User: What surface does this nanobody cover on its target, a plant glucosamine 6-phosphate N-acetyltransferase?

Target: MSKRKDTYKVVVIEDLDKGSIIATATLVVELKFIRGCSKCGHIEDVVVDSTYRGLRLGLRIIEALMKAAEEAGCYKVILDCSEENVPFYEKCGLIKKEVQCVRYL

Starting nanobody: EVQLVESGGGLVQPGGSLRLSCAASGRSVSTLAGGWYRQAPGKGRELVAGISSDGGSTGYADSVKGRFTISRDNAKNTLYLQMNSLRPEDTAVYYCAFGLSFPDYPSIIIFLYWGQGTLVTVSS

Structure prediction before any mutation:
Amino acid sequence: MSKRKDTYKVVVIEDLDKGSIIATATLVVELKFIRGCSKCGHIEDVVVDSTYRGLRLGLRIIEALMKAAEEAGCYKVILDCSEENVPFYEKCGLIKKEVQCVRYL
Amino acid sequence: EVQLVESGGGLVQPGGSLRLSCAASGRSVSTLAGGWYRQAPGKGRELVAGISSDGGSTGYADSVKGRFTISRDNAKNTLYLQMNSLRPEDTAVYYCAFGLSFPDYPSIIIFLYWGQGTLVTVSS
Repeated sequence: MSKRKDTYKVVVIEDLDKGSIIATATLVVELKFIRGCSKCGHIEDVVVDSTYRGLRLGLRIIEALMKAAEEAGCYKVILDCSEENVPFYEKCGLIKKEVQCVRYL
Repeated sequence: EVQLVESGGGLVQPGGSLRLSCAASGRSVSTLAGGWYRQAPGKGRELVAGISSDGGSTGYADSVKGRFTISRDNAKNTLYLQMNSLRPEDTAVYYCAFGLSFPDYPSIIIFLYWGQGTLVTVSS
């Protein structure tokens, strides 16, 4: 964790009344080593406690990750999601752009 | 970039006391909620104590209530944990953290900034 501090930013959401962690997420900062050394943020490993209904917790998590990406100097933030989740991320200010292609090895 | 540096850890006998400090630099933390987490060997990281940005609200894990006190000095950009009546099960690496609070949900804290940790060992 510490030797990759500028690459991985872990976000922990705590409910102080319960004394419990209710969500976690990770921002991975990709350094692009072309001229200019630009940075791209990747939102990964979002986990939210299913019992937290009625809170806009997902929006708050994305807001926090966007702030972290801005502080890190990222020019964009990307993630992968199912088609079902696209409307949620559009409410967060992201746009649907490309599709993932995968090869299992 | 925010940097958090913990100090005050060490070896102490059961029943003893330690005072942990977390000095923040790079920005003011006066608008951020503060917290102390700990991680014992083989266990996940757990919240020990939390404090609101103005210091007016605090919360504690049941295992430390009455023994630990969280405090902050915003003028010094510093978070503290006074640990009294220490037990062997308090042995852990202690991490300070700061995070965003929701104005309309004051009990919810999004911890973004983490220190490197300071080891506390309570040995009989």

Expert: It covers the target strand from V10 to D15, the adjoining loop, and a helix face bearing R60, A64 and E71. The binder's CDR3 runs alongside the strand: its S107, I109 and F111 form backbone hydrogen bonds with target L16, E14 and V12, respectively. All structures and outcomes here are computed, not measured.

User: What does F102A do?

Expert: Predicted affinity falls. In the reference, meaning the best design so far, this CDR3 ring rests against target R60. Alanine probably cannot reach that far, though the variant has no reliable pose.

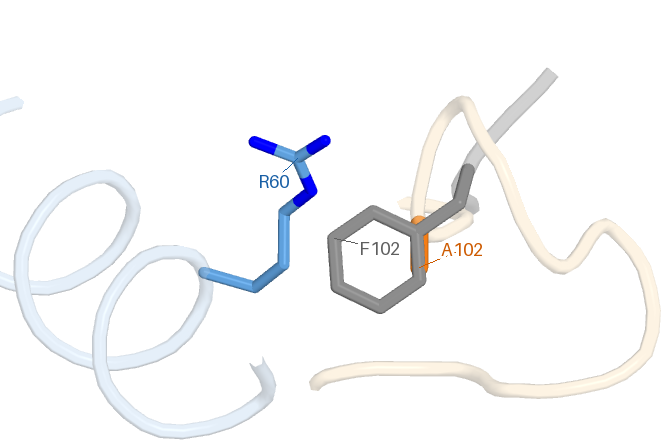
F102A near target R60, with the old side chain gray, the new one orange and target residues blue. Throughout, dashed lines are the polar contacts of just the one model drawn; the text follows the consensus of the predictions, so the two can differ.

User: How about S107A with Y113R?

Expert: The pair ranks lower. Binder S107 touches target D17, while Y113, at the end of CDR3, hydrogen-bonds to target E71. Arginine could in principle pair with that glutamate, but the new contacts are uncertain and neither mutation can be singled out.

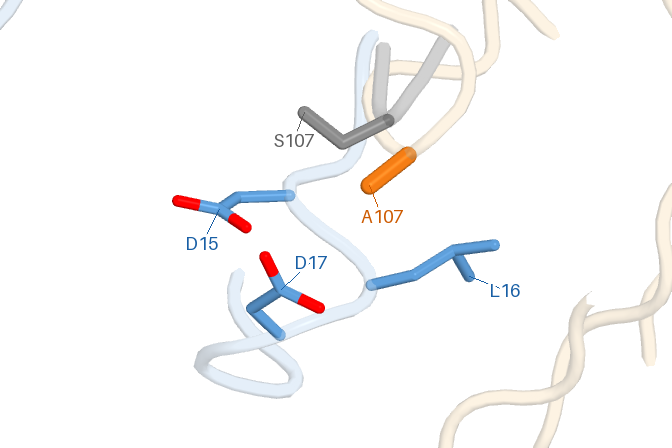
S107A beside target D15, L16 and D17.

User: And Y113G alone?

Expert: It brings a predicted loss. Glycine removes the side chain that bonds to target E71 and may also loosen CDR3, although there is no dependable structure to check.

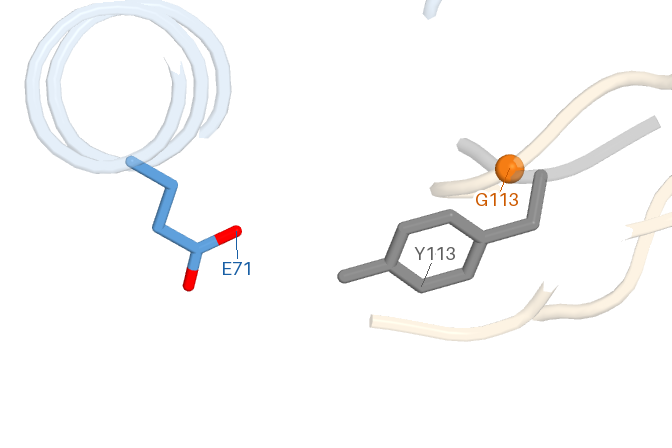
Y113G near target E71.

User: What about Y105F with I109E?

Expert: Predicted affinity falls sharply. In the reference CDR3, Y105 lies against target L55 and I109 against target L16. Glutamate would put a charge beside that leucine and near the target's acidic E14. That is a plausible cost, but the pose is unresolved and Y105F may contribute.

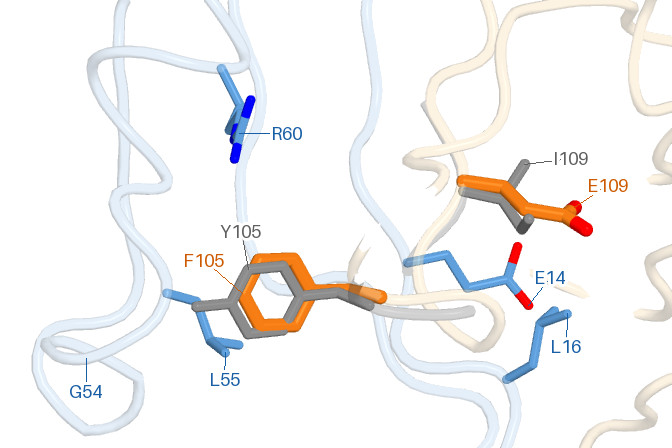
I109E and Y105F with target E14, L16, L55 and R60.

User: How does F111P fare?

Expert: It ranks far lower. Binder F111 pairs its backbone with target V12 and leans on target E14. Proline lacks an amide hydrogen and fits strands poorly, so it probably disrupts the pairing, though its placement is uncertain.

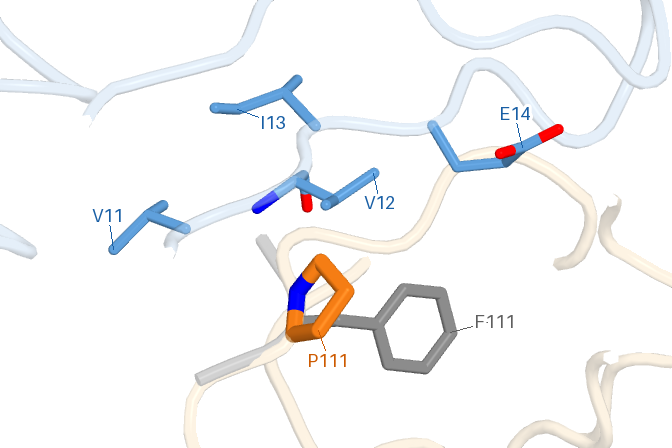
F111P laid onto the earlier design's pose, beside target V11, V12, I13 and E14.

User: What happens with I109L and L112F?

Expert: Predicted affinity decreases. Binder I109 meets target L16, and L112, further along CDR3, sits between target V11 and A64. Leucine favors strands less than isoleucine, and phenylalanine may crowd its site. Without a trustworthy pose, either could be responsible.

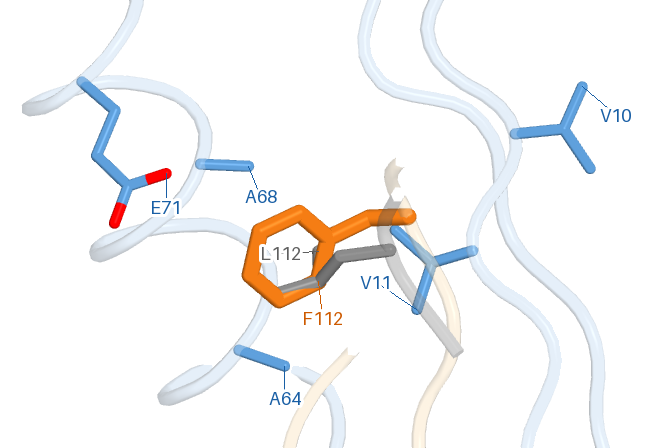
L112F among target V11, A64, A68 and E71.

User: And F111M with Y113G?

Expert: This step is a predicted loss, with no clear binding geometry. It removes the rings that contact target E14 and E71. Y113G already ranks lower alone, so methionine's own effect is unknown.

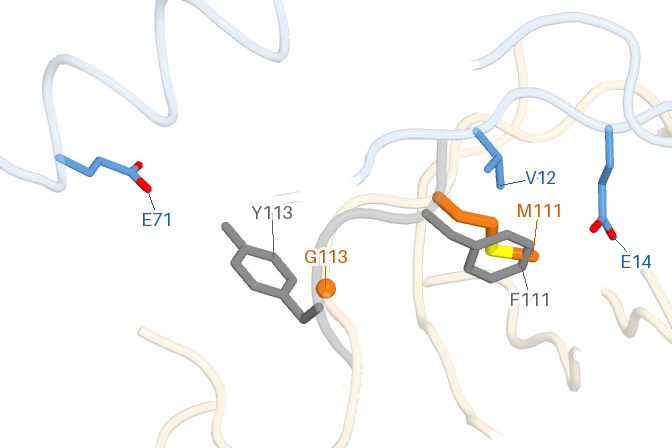
F111M and Y113G with target V12, E14 and E71.

User: What does Y105I do?

Expert: Predicted affinity is about unchanged, and the reference stays. Isoleucine touches target L55 as tyrosine does, suggesting that this contact needs no ring. Elsewhere, binder L100 loses contact with target A64.

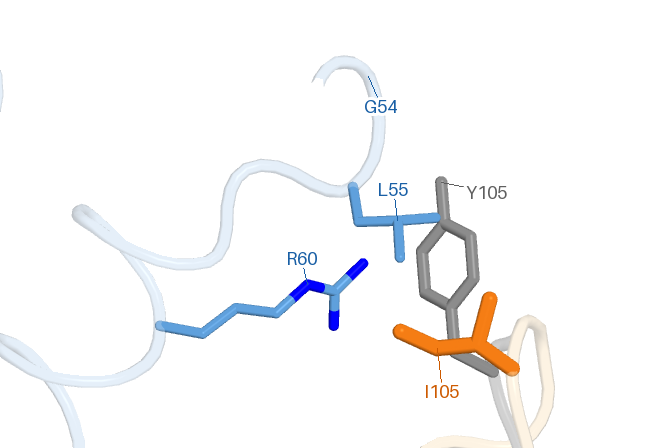
Y105I beside target G54, L55 and R60.

User: How about F111T?

Expert: It ranks lower. Threonine suits strands and could keep the backbone bond to target V12, but offers less surface to target E14. The ring therefore seems useful, though the new contacts cannot be established.

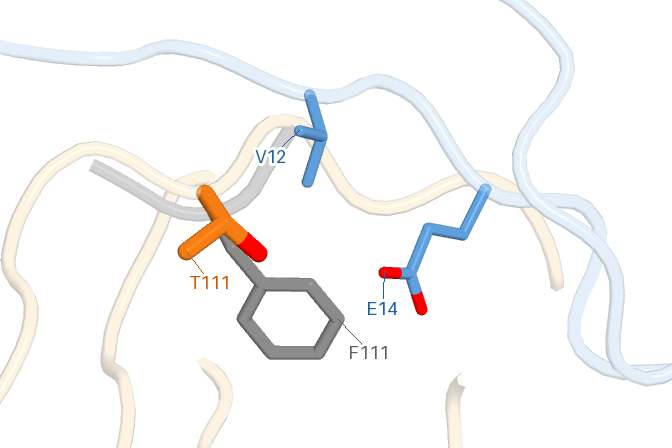
F111T beside target V12 and E14.

User: And L100F with I110Y?

Expert: Predicted affinity falls. In the reference CDR3, L100 touches target A64 and K67, while I110 nestles among target I13, R60 and A64. The rings may be too bulky against the helix, but no firm pose confirms this or separates their effects.

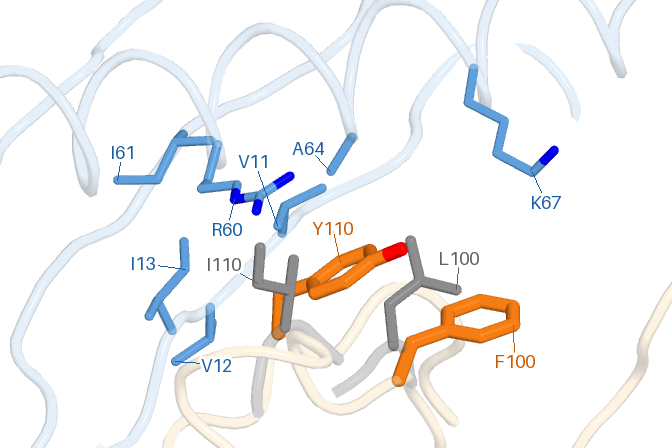
I110Y and L100F with target I13, R60, A64 and K67.

User: What comes of S107L?

Expert: Predicted affinity rises, and this becomes the reference. Leucine keeps the backbone bond to target L16 and the contact with D17, and adds nonpolar packing against L16, a likely source of the gain. Binder F102 also gains target I13 and L55, and binder I108 gains L55. Meanwhile, binder D104 loses its salt bridge to target R60, and binder L100 and I110 lose target A64.

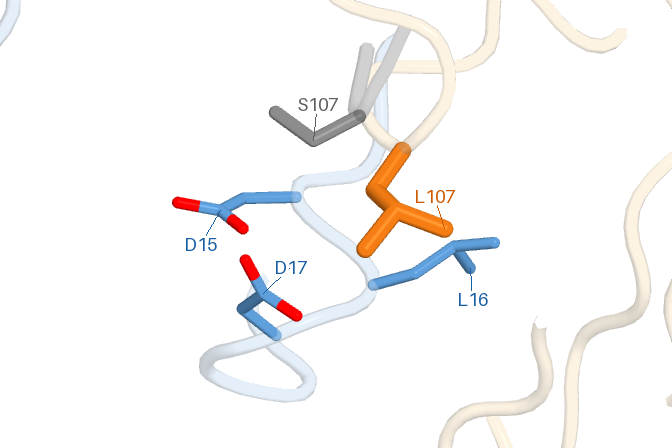
S107L beside target D15, L16 and D17.

User: With L107 in place, what does F102D do?

Expert: It ranks about level, so F102 stays. Aspartate trades the ring's packing against target I13, L55, L57 and R60 for a salt bridge with R60, and binder E1 gains one with target K9. The charge pairs may offset the lost packing.

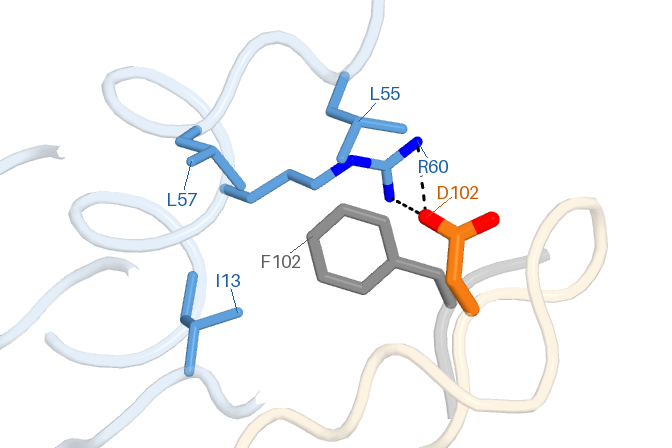
F102D among target I13, L55, L57 and R60.

User: And I110M?

Expert: It gives a predicted gain and joins S107L in the reference. Isoleucine here touches only target I13, whereas methionine reaches V11, I13 and A64. Its flexible chain seems to fill the space between strand and helix better. The gain comes even though binder Y113 loses its bond to target E71 and binder E1 sits near that like charge.

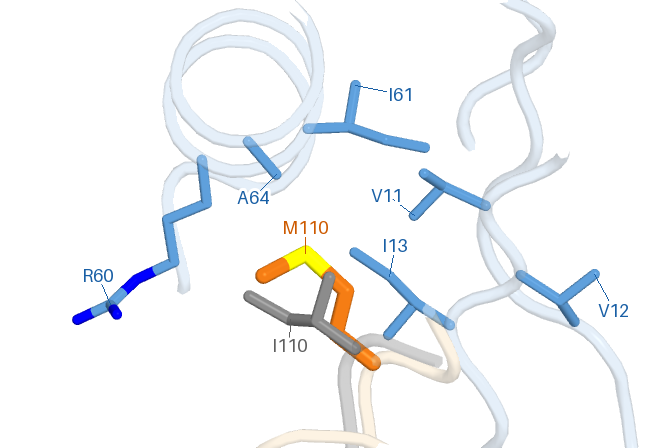
I110M among target V11, I13, R60 and A64.

User: What about G50L?

Expert: Predicted affinity decreases steeply. This CDR2 glycine only grazes target L16. There may be no room for leucine, against either the target or the binder's own CDR3, but the variant cannot be placed reliably.

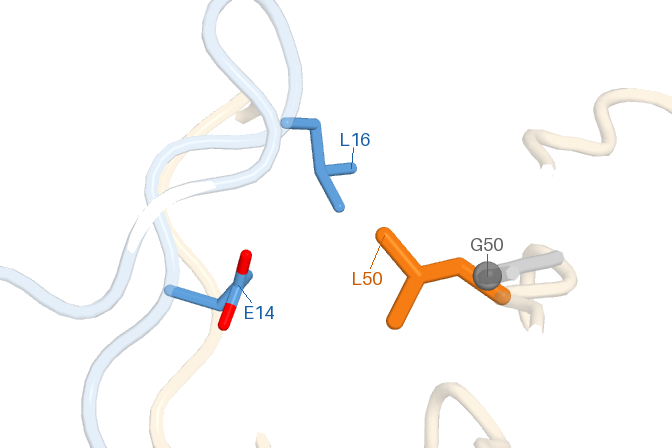
G50L near target E14 and L16.

User: How does L107F compare?

Expert: It is a large predicted loss. Phenylalanine keeps the backbone bond to target L16 and still touches D17, but no longer packs against L16. Binder L47, in the framework, also loses L16, and binder F102 loses target I13, though I108 gains target I22. The rigid ring apparently fits this loop less well than leucine.

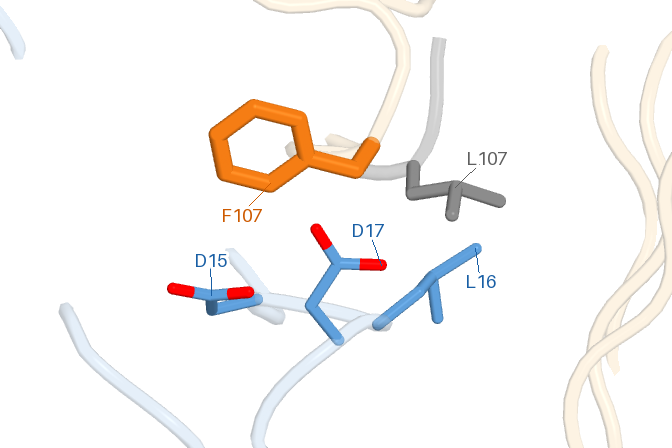
L107F beside target D15, L16 and D17.

User: And M110F with L112V?

Expert: The pair ranks far lower. Binder F110 gives up target V11 but adds L57, R60 and I61, while binder V112 keeps target V11 and adds A68. Elsewhere the binder gains helix contacts, as its L47 loses target L16 and its F102 loses target I13. A shift toward the helix may strain the fit, but the contacts do not clearly explain so large a drop.

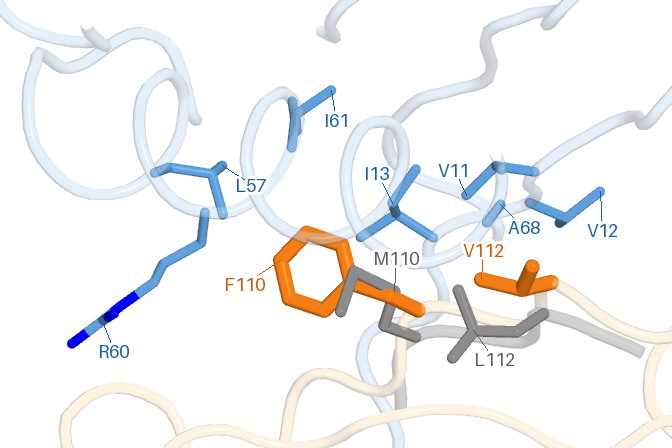
M110F and L112V with target V11, I13, L57, R60, I61 and A68.

User: What about M110I with L112E?

Expert: Predicted affinity decreases. Isoleucine keeps target V11 and I13 but loses A64, undoing an earlier favorable mutation. Glutamate still touches target V11, but brings a charge to a nonpolar spot. Both may contribute.

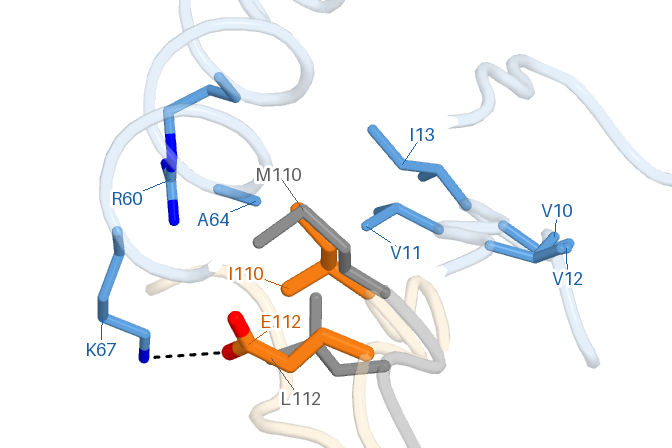
M110I and L112E with target V11, I13, A64 and K67.

User: What does I108L do?

Expert: It ranks lower. This CDR3 residue keeps target D15 and exchanges L55 for I13 and I22. The contacts alone give no clear reason, though isoleucine's branching near the backbone may better support the extended chain.

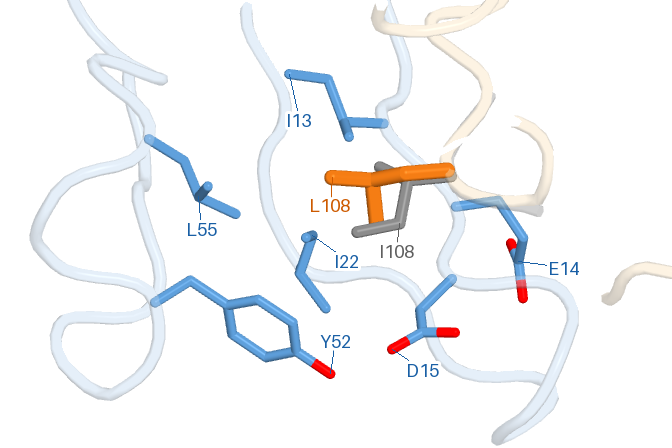
I108L among target I13, D15, I22 and L55.

User: And S101A with Y105R?

Expert: Predicted affinity increases, and both CDR3 mutations enter the reference. Binder residue 101 has no consistent target contact before or after, and R105 only brushes target L55, where tyrosine packs. Binder I108 gains target I22. These changes do not readily explain the gain, and neither mutation can take sole credit.

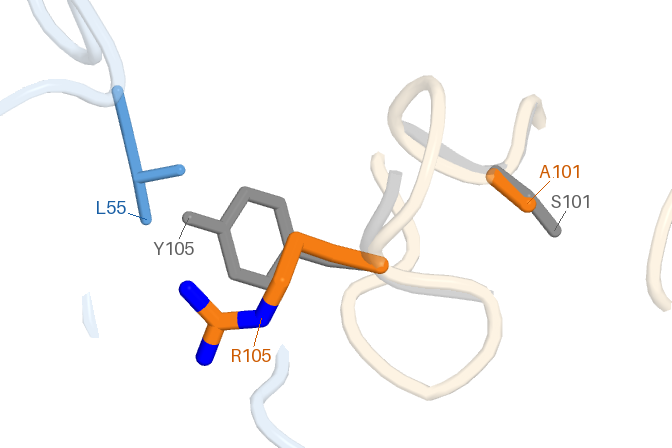
Y105R and S101A with target L55.

User: Which design is best overall?

Expert: The one carrying S101A, Y105R, S107L and I110M, which ranks far higher than the start. Its interface is predicted with moderate confidence.

Its sequence: EVQLVESGGGLVQPGGSLRLSCAASGRSVSTLAGGWYRQAPGKGRELVAGISSDGGSTGYADSVKGRFTISRDNAKNTLYLQMNSLRPEDTAVYYCAFGLAFPDRPLIIMFLYWGQGTLVTVSS

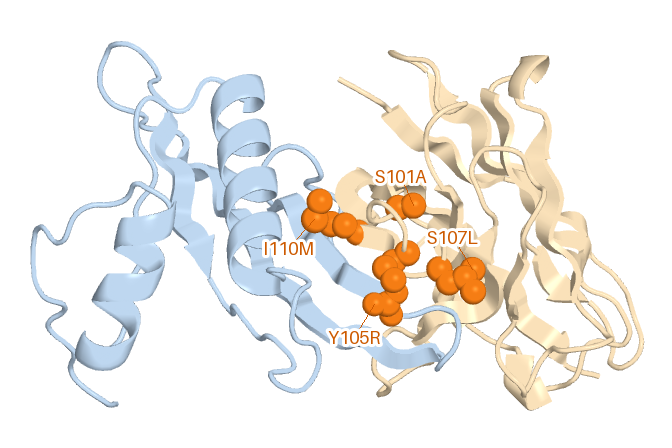
The final complex, with the target pale blue, the binder pale orange and side chains that differ from the start as orange spheres.

User: What does this target want from a binder?

Expert: The predictions favor an extended CDR3 whose positions 107, 109 and 111 pair by backbone with target L16, E14 and V12. The binder's framework supports it, with Y37 and L47 at target E14, and W114 at target V10 and V12.

Along CDR3, they favor closely fitting nonpolar side chains: leucine at 107 against target L16, methionine at 110 between strand and helix, isoleucine at 108 and phenylalanine at 111. Binder I109 and L112 also stay, though their replacements appear only in pairs. Position 102 accepts either a ring or an acid against target R60, and 105 need not be aromatic.

They disfavor proline or threonine at binder 111, phenylalanine at 107, leucine at 50 or 108, and trimming 102 to alanine or 113 to glycine. Paired mutations also caution, less firmly, against rings at 110 and acids at 109 or 112.